Side-chain changes in a nanobody designed against a DUF1659 domain-containing protein

The surface that the nanobody covered on its target, a DUF1659 domain-containing protein, comprised several strands, an adjoining loop and one side of a helix. Leucines and alanines lay there among polar and acidic residues. All structures and binding effects described here were predictions, not measurements, and may be mistaken.

Target sequence: MANSTITASVFVMNLDGGLDEKGEQILLAKSFRNIKPAASYDGLLAVAQQLAPLQKHALLSIERNDTAEITG

Starting nanobody: QVQLQESGGGLVQAGGSLRLSCAASGYTSSIRTLGWYRQAPGKEREFVAAILSSGITQYADSVKGRFTISRDNAKNTVYLQMNSLKPEDTAVYYCAAFTVGRLKKQYWGQGTQVTVSS

In silico complex, binder last:
């Protein structure tokens, strides 16, 4: 039977960096590594809500990236 | 593809109010954020307000307390209620959408003129 274990969790705030010379979106990613796998989505949302008005660049999206090891 | 159509602009006296609307169509399920930017003559386009699908709202310092952003998910429409308008709010207001997925892109409407007379 295969198992999985989350080995890394990263919370990312994607900020608006404007457009490059070709007119393509520049995305400024702020990453917060070492997020506990058990961290709640409500908690991560609350963090984003507090940080967004303090940032120069507008917040465009938030995401959480989890890496899992598969063993068996 | 996302298409954005603004409406609600016009001429208003200082101290007055306007409500801007922006209807989104196309691949609207990929839209993560809807917002408003503005550009006055001779100036760079600047951020005004945004609302994320998560409910997070953001406002430029110059409009906090006077402007309120909201969205109607059923109509894929975002609104900007502008109160206590000042002559410095005069600009072309652009609706913007930021999408997710393989192509994380920002899309723009054609703009609607807001003119605040003193």
């Amino acid at each position: 039977m295969a198992n999985s274990t989350i080995t890394a969790s990263v919370f990312v705030m994607n900020l608006d960096g404007g457009l490059d010379e070709k007119g393509e979106q520049i995305l400024l990613a702020k990453s917060f590594r070492n997020i506990k796998p058990a961290a709640s989505y409500d908690g991560l949302l609350a963090v984003a809500q507090q940080l967004a008005p303090l940032q120069k660049h507008a917040l465009l999206s938030i995401e959480r990236n989890d890496t899992a090891e598969i063993t068996g | 593809q996302v298409q954005l159509q603004e409406s609600g602009g016009g001429l208003v006296q200082a101290g007055g109010s306007l409500r801007l609307s922006c209807a989104a169509s196309g691949y609207t399920s990929s839209i993560r954020t809807l917002g408003w930017y503005r550009q006055a003559p001779g100036k760079e386009r600047e951020f005004v307000a945004a609302i994320l699908s998560s409910g997070i709202t953001q406002y430029a310092d110059s409009v906090k307390g006077r402007f309120t952003i909201s969205r109607d998910n059923a109509k894929n429409t975002v609104y900007l209620q502008m109160n206590s308008l000042k002559p410095e709010d005069t600009a072309v207001y652009y609706c913007a959408a930021f999408t997710v997925g393989r192509l994380k892109k920002q899309y723009w409407g054609q703009g609607t003129q807001v003119t605040v007379s003193s």

Residues were numbered sequentially along each chain, without an antibody numbering scheme. Each candidate was made from the best design so far, the parent, and compared with it. All mutations were in the binder.

1. L52K and I56K placed lysines in CDR2, where Leu52 had rested on target Leu59 and Leu60, and Ile56 on Leu45, Ala48 and Gln49 of the target helix. Predicted affinity fell. No reliable binding pose emerged, probably because this largely nonpolar patch offered little to compensate for burying charge.

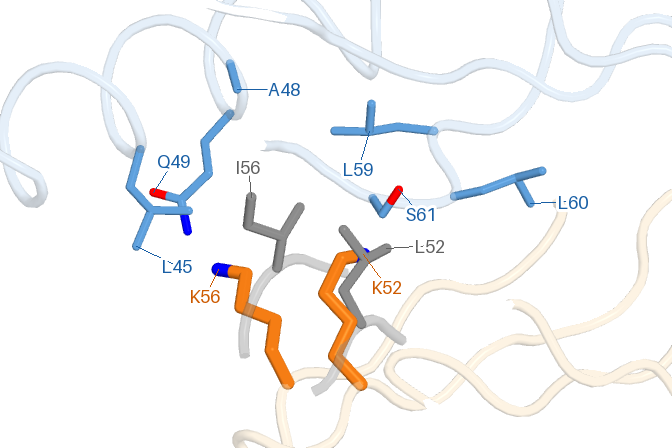
L52K and I56K near target Leu45, Ala48, Gln49, Leu59 and Leu60, with old side chains gray, new ones orange and target residues blue. Only one of the repeated predictions is pictured each time, with dashes for its possible hydrogen bonds; some don't hold up in repeat predictions, and the text doesn't count them.

2. R32K exchanged one basic residue for another in CDR1, where Arg32 had leaned on target Ser61. The calculation disfavored the candidate. Its placement became uncertain despite the conserved charge, which that modest contact did not explain.

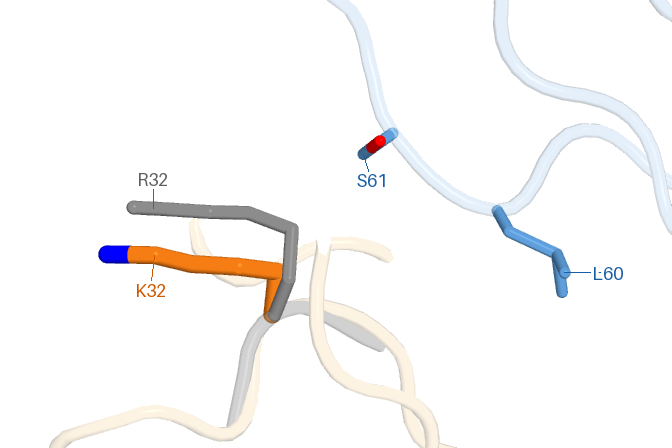
R32K laid onto the parent's pose, beside target Leu60 and Ser61.

3. R32T and L52E replaced the arginine next to target Ser61 and the leucine against target Leu59 and Leu60. Computed binding went down, and the pose was again unresolved. A carboxylate among leucines was a plausible cause, though either mutation could have contributed.

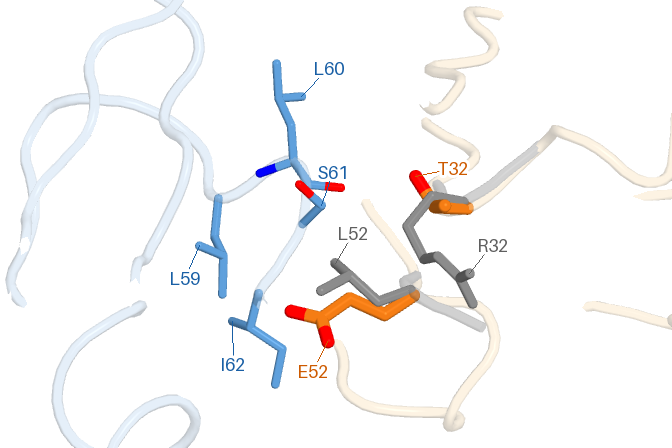
L52E and R32T laid onto the parent's pose, near target Leu59, Leu60, Ser61 and Ile62.

4. R32Y was paired with S54A in CDR2. Arg32 had touched target Ser61, while Ser54 only grazed target Leu45. Predicted affinity stayed about level, and the parent was retained. The binder adopted a different pose in which neither new residue made a lasting contact, so little could be inferred about the original site.

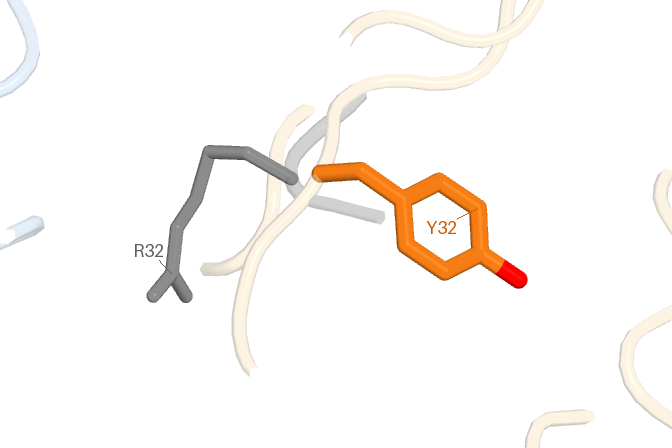
R32Y, with the parent laid onto the new pose and no target residue close enough to draw.

5. S54V and Q106N altered the serine at the fringe of target Leu45 and a CDR3 glutamine lying against target Gln25. The modelled interaction got stronger, and both mutations were carried forward. Val54 packed against Leu45, while Asn106 kept the Gln25 contact and added a hydrogen bond to it. Either the nonpolar or the polar gain might have been responsible.

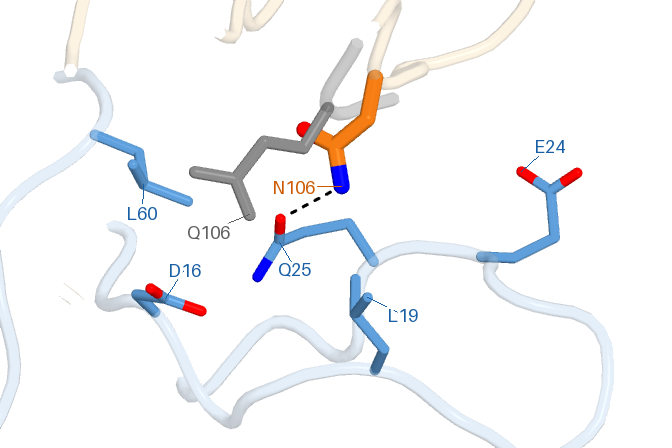
Q106N among target Asp16, Leu19, Glu24, Gln25 and Leu60.

6. L52D, on its own, put aspartate in place of the leucine that covered target Leu59 and Leu60. Predicted affinity fell sharply. No dependable pose remained, suggesting a high cost for trading hydrophobic packing for a short, charged side chain.

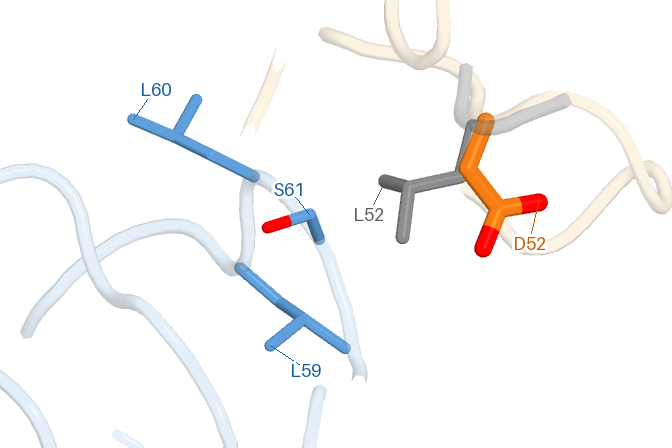
L52D laid onto the parent's pose, beside target Leu59, Leu60 and Ser61.

7. T33A and N106P changed two hydrogen-bonding residues. Thr33, in CDR1, had bonded to the backbone of target Leu60 and packed on that residue, and Asn106 had bonded to target Gln25. Computed binding went down. Ala33 and Pro106 still touched their partners but lost the bonds, and binder Phe98 and Trp108 left target Leu27 and Leu19, respectively. These losses apparently outweighed a new backbone bond from binder Lys104 to target Gln25.

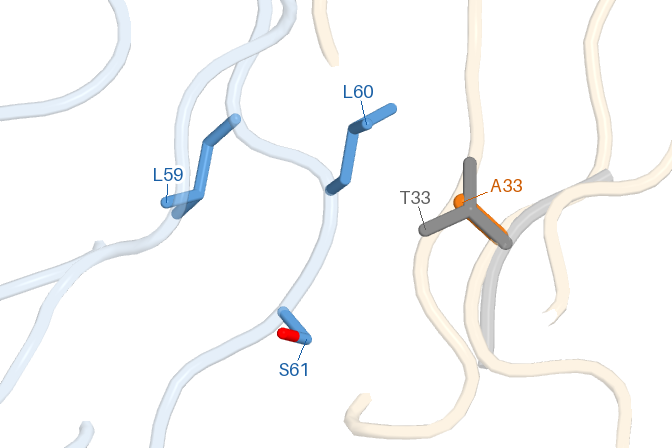
T33A beside target Leu59, Leu60 and Ser61.

8. Q58V and N106T came next. Gln58, in CDR2, had touched target Ala52, Ala58 and Leu59 and bonded to the Leu59 backbone, while Asn106 had bonded to target Gln25. The calculation favored this candidate, which became the parent. Val58 touched only Ala58, and Thr106 preserved the Gln25 bond. Binder Arg32 left target Ser61, but binder Ile56 reached target Leu59, and binder Tyr37 packed on target Asp16 and bonded to Gln25. This resettling may have repaid the lost contacts.

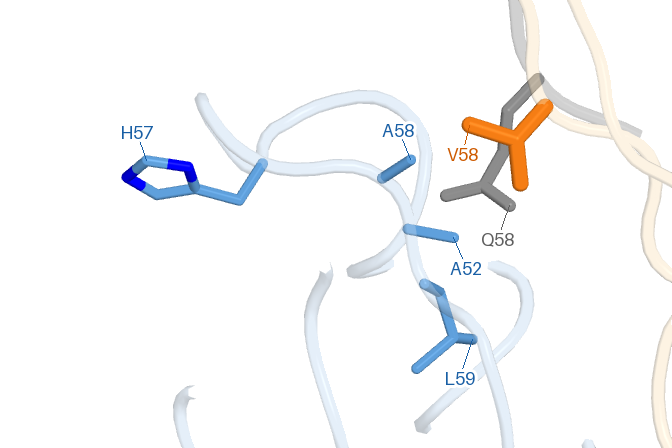
Q58V near target Ala52, His57, Ala58 and Leu59.

9. T33L and F98Y enlarged the threonine bonded to the target Leu60 backbone and the CDR3 phenylalanine resting on target Leu27, Leu60 and Ser61. The modelled interaction got much weaker. Tyr98 kept the same partners, whereas Leu33 touched Leu60 without the hydrogen bond. That loss, crowding, or a poorly accommodated tyrosine hydroxyl could each have played a part.

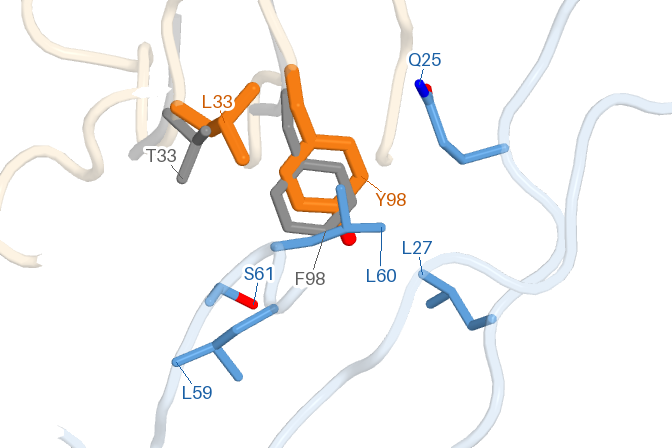
F98Y and T33L with target Gln25, Leu27, Leu59, Leu60 and Ser61.

10. L103E and T106W both lay in CDR3, where Leu103 had no persistent target contact and Thr106 had packed on and bonded to target Gln25. Predicted affinity rose, and both were kept. Glu103 remained clear of the target, while Trp106 spread across target Asp16, Gln25, Ile26, Leu27 and Leu60. Binder Arg45 bonded to Gln25 as binder Tyr37 let go, and binder Arg32 regained target Ser61. The broad indole ring was the likelier source of the gain, although it was not tested alone.

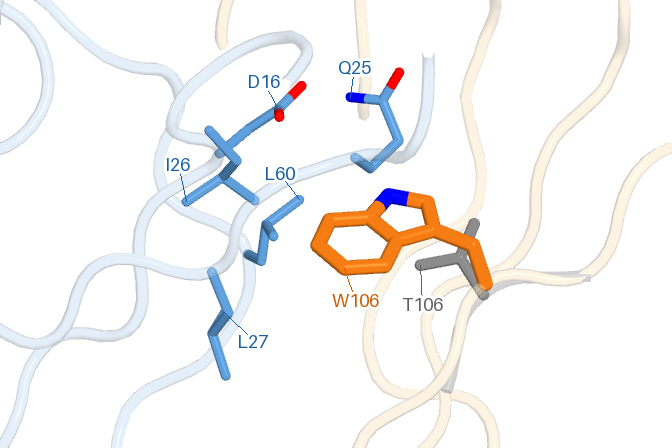
T106W with target Asp16, Gln25, Ile26, Leu27 and Leu60.

11. T33S removed a methyl group from the residue that packed on target Leu60 and bonded to its backbone. Computed binding went up, making this candidate the parent. Ser33 kept both interactions, so the contacts did not explain the gain; perhaps the hydroxyl fitted more easily without the neighboring methyl.

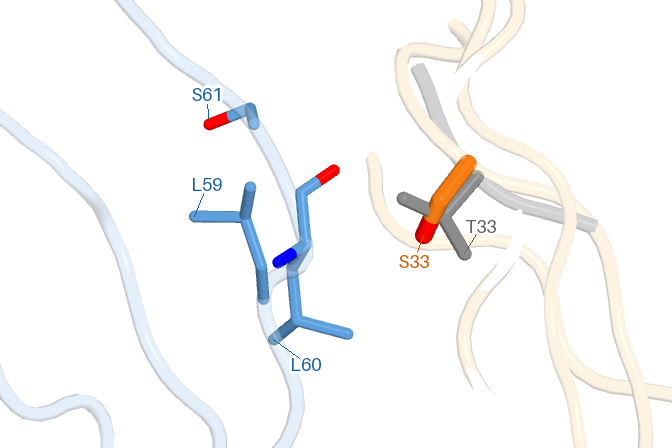
T33S next to target Leu59, Leu60 and Ser61.

12. V54T and F98Y introduced hydroxyls where Val54 had met target Leu45, and Phe98 had met target Asn14, Leu27, Leu60 and Ser61. The candidate was disfavored by the calculation. Thr54 kept Leu45 and reached target Ile62, but Tyr98 lost Asn14 and Ser61. Binder Lys104 and Trp106 also parted from target Asn14 and Ile26, respectively. Added polarity beside leucines may have been costly at either site.

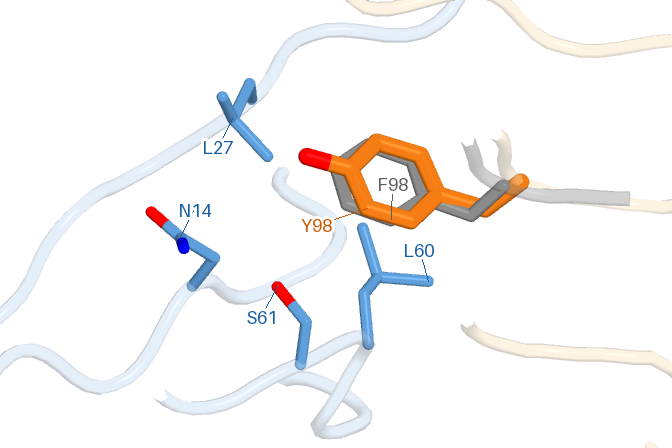
F98Y among target Asn14, Leu27, Leu60 and Ser61.

13. L52Y substituted an aromatic ring for the leucine that by then touched target Leu59, Leu60 and Ser61. Predicted affinity dropped steeply. Tyr52 held those partners and added target Ile62, and binder Ser33 bonded to the Leu59 backbone. However, binder Ile56 lost target Leu45 and binder Trp106 lost target Ile26, suggesting that the ring displaced other parts of the interface.

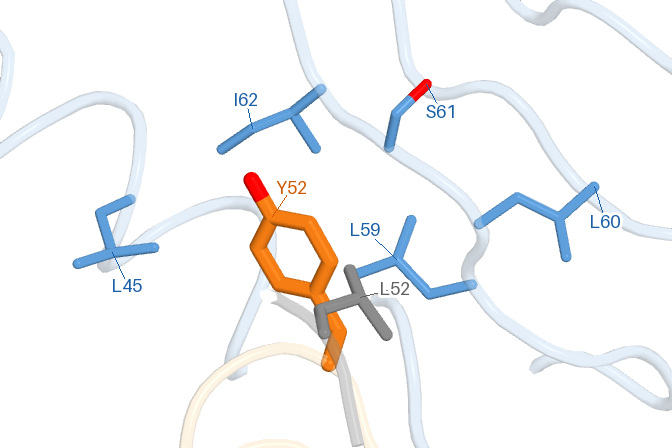
L52Y with target Leu45, Leu59, Leu60, Ser61 and Ile62.

14. L52V shortened the leucine on target Leu59, Leu60 and Ser61, and W106K replaced the tryptophan on target Gln25, Ile26, Leu27 and Leu60. The modelled interaction got weaker. Val52 no longer reached Ser61. Lys106 formed a salt bridge with target Asp16 and a hydrogen bond to Gln25, but the ring's packing vanished, and binder Glu44 and Arg45 left target Leu19. The polar gains apparently did not offset the reduced packing.

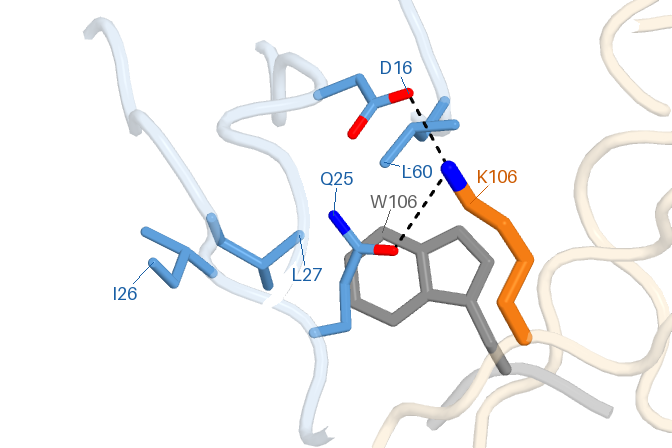
W106K near target Asp16, Gln25, Ile26, Leu27 and Leu60.

15. L52W put the largest side chain where leucine had contacted target Leu59, Leu60 and Ser61. Computed binding went down. Trp52 added target Leu45 and Ile62 and bonded to the backbone of Leu59 and Leu60, but binder Val54 and Ile56 lost target Leu45 and Ala48, respectively. It seemed to gain contacts at its neighbors' expense, with the hydrogen bonds perhaps making it less costly than tyrosine.

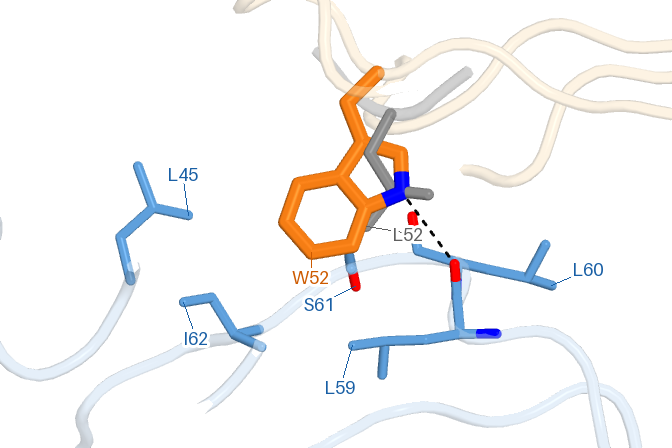
L52W against target Leu45, Leu59, Leu60, Ser61 and Ile62.

16. I56Y and F98S altered both flanks of the interface. Ile56 had lain on target Leu45, Ala48, Gln49 and Leu59, and Phe98 on target Asn14, Leu27, Leu60 and Ser61. The calculation strongly disfavored the pair and gave no trustworthy pose. Crowding at the helix, a gap left by the phenyl ring, or both may have been responsible.

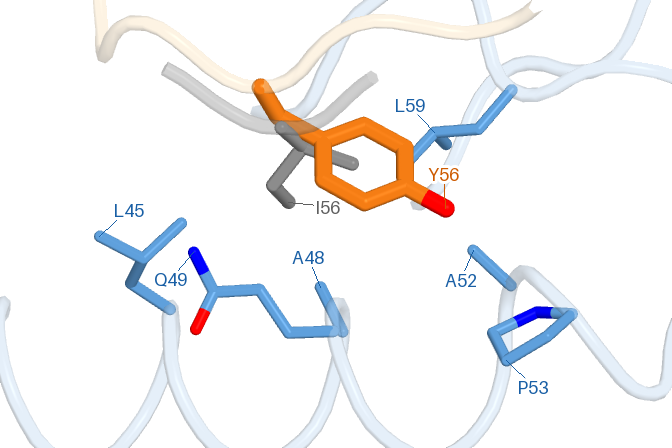
I56Y near target Leu45, Ala48, Gln49, Ala52, Pro53 and Leu59.

17. S33D placed a carboxylate where serine had touched target Leu60 and bonded to its backbone. Predicted affinity fell a long way, and the binder could not be placed with confidence. Aspartate probably suited this site poorly because it brought charge against a leucine and, unlike a hydroxyl, could not donate a hydrogen bond.

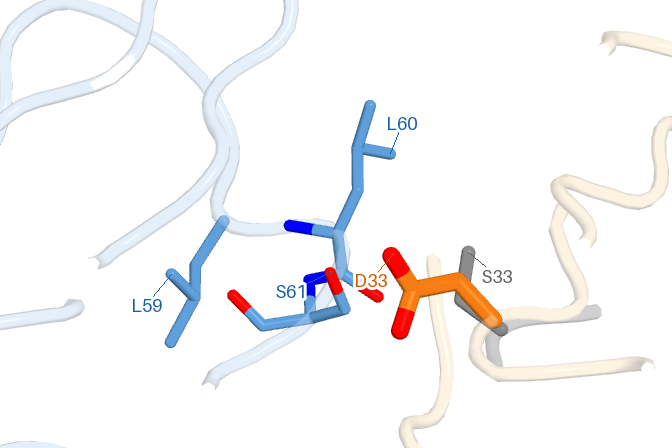
S33D laid onto the parent's pose, beside target Leu59, Leu60 and Ser61.

18. S33T restored threonine in place of the serine bonded to target Leu60, while L52V trimmed the leucine on target Leu59, Leu60 and Ser61. The modelled interaction weakened. Thr33 kept the bond, but Val52 touched only Leu59, and binder Ile56 and Phe98 lost target Leu45 and Ser61, respectively. Threonine had already been less favored than serine, and valine's shorter reach may have added to the cost.

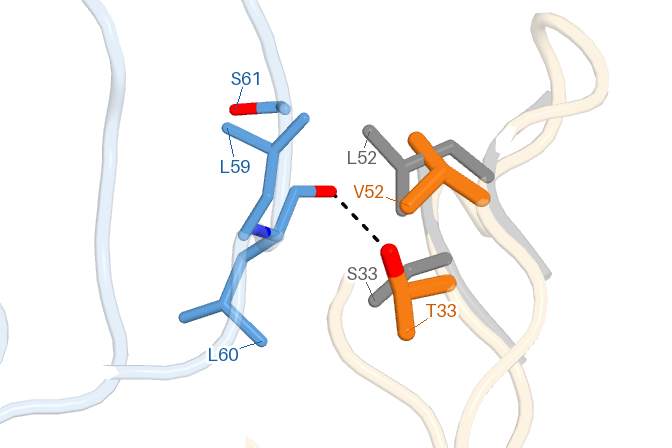
L52V and S33T with target Leu59, Leu60 and Ser61.

19. R32L and L52N replaced the arginine against target Ser61 and the leucine across target Leu59, Leu60 and Ser61. Computed binding went down markedly, with no settled pose. Even an uncharged amide may have been too polar at position 52, although the loss of Arg32 could also have mattered.

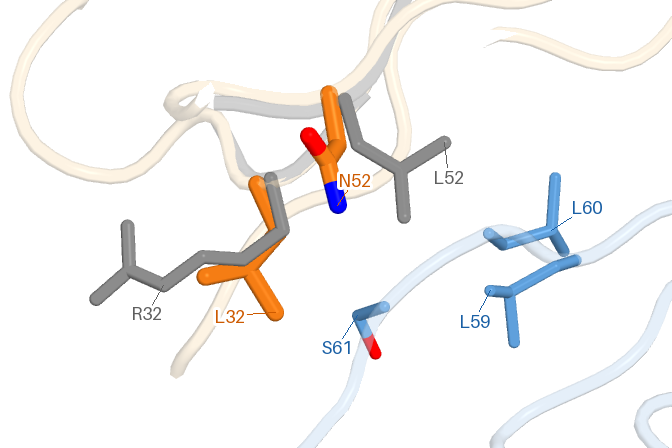
L52N and R32L laid onto the parent's pose, near target Leu59, Leu60 and Ser61.

The best design was candidate 11, which differed from the start by T33S, S54V, Q58V, L103E and Q106W. Its predicted affinity was far higher, and its interface was modelled with confidence.

Final nanobody: QVQLQESGGGLVQAGGSLRLSCAASGYTSSIRSLGWYRQAPGKEREFVAAILSVGITVYADSVKGRFTISRDNAKNTVYLQMNSLKPEDTAVYYCAAFTVGREKKWYWGQGTQVTVSS

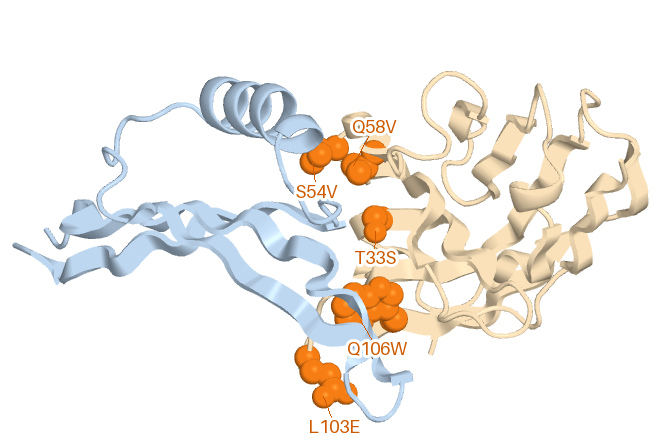
The whole final complex, with the target pale blue, the binder pale orange and side chains that differ from the start as orange spheres.

Overall, the predictions favored close nonpolar packing around target Leu27, Leu59 and Leu60, supplied by binder Leu52, Phe98 and Trp106. Position 52 did best with leucine, since every candidate with a charged, polar, shorter or aromatic replacement was disfavored. Position 33 called for a small hydroxyl-bearing residue to bond to the target Leu60 backbone, with serine preferred over threonine and aspartate to be avoided.

Aliphatic residues at binder positions 54, 56 and 58 appeared to suit the target helix and loop, and a broad aromatic at 106 the strand around target Gln25, though these were only ever changed alongside other positions. Polar contacts completed the interface: binder Tyr37 with target Asp16, binder Arg45 with target Gln25, and binder Lys104 with target Glu63. No candidate that replaced binder Arg32 or Phe98 improved predicted affinity. The calculations argued above all against putting charge on the target's leucine patch, and against bulk that won contacts by displacing its neighbors.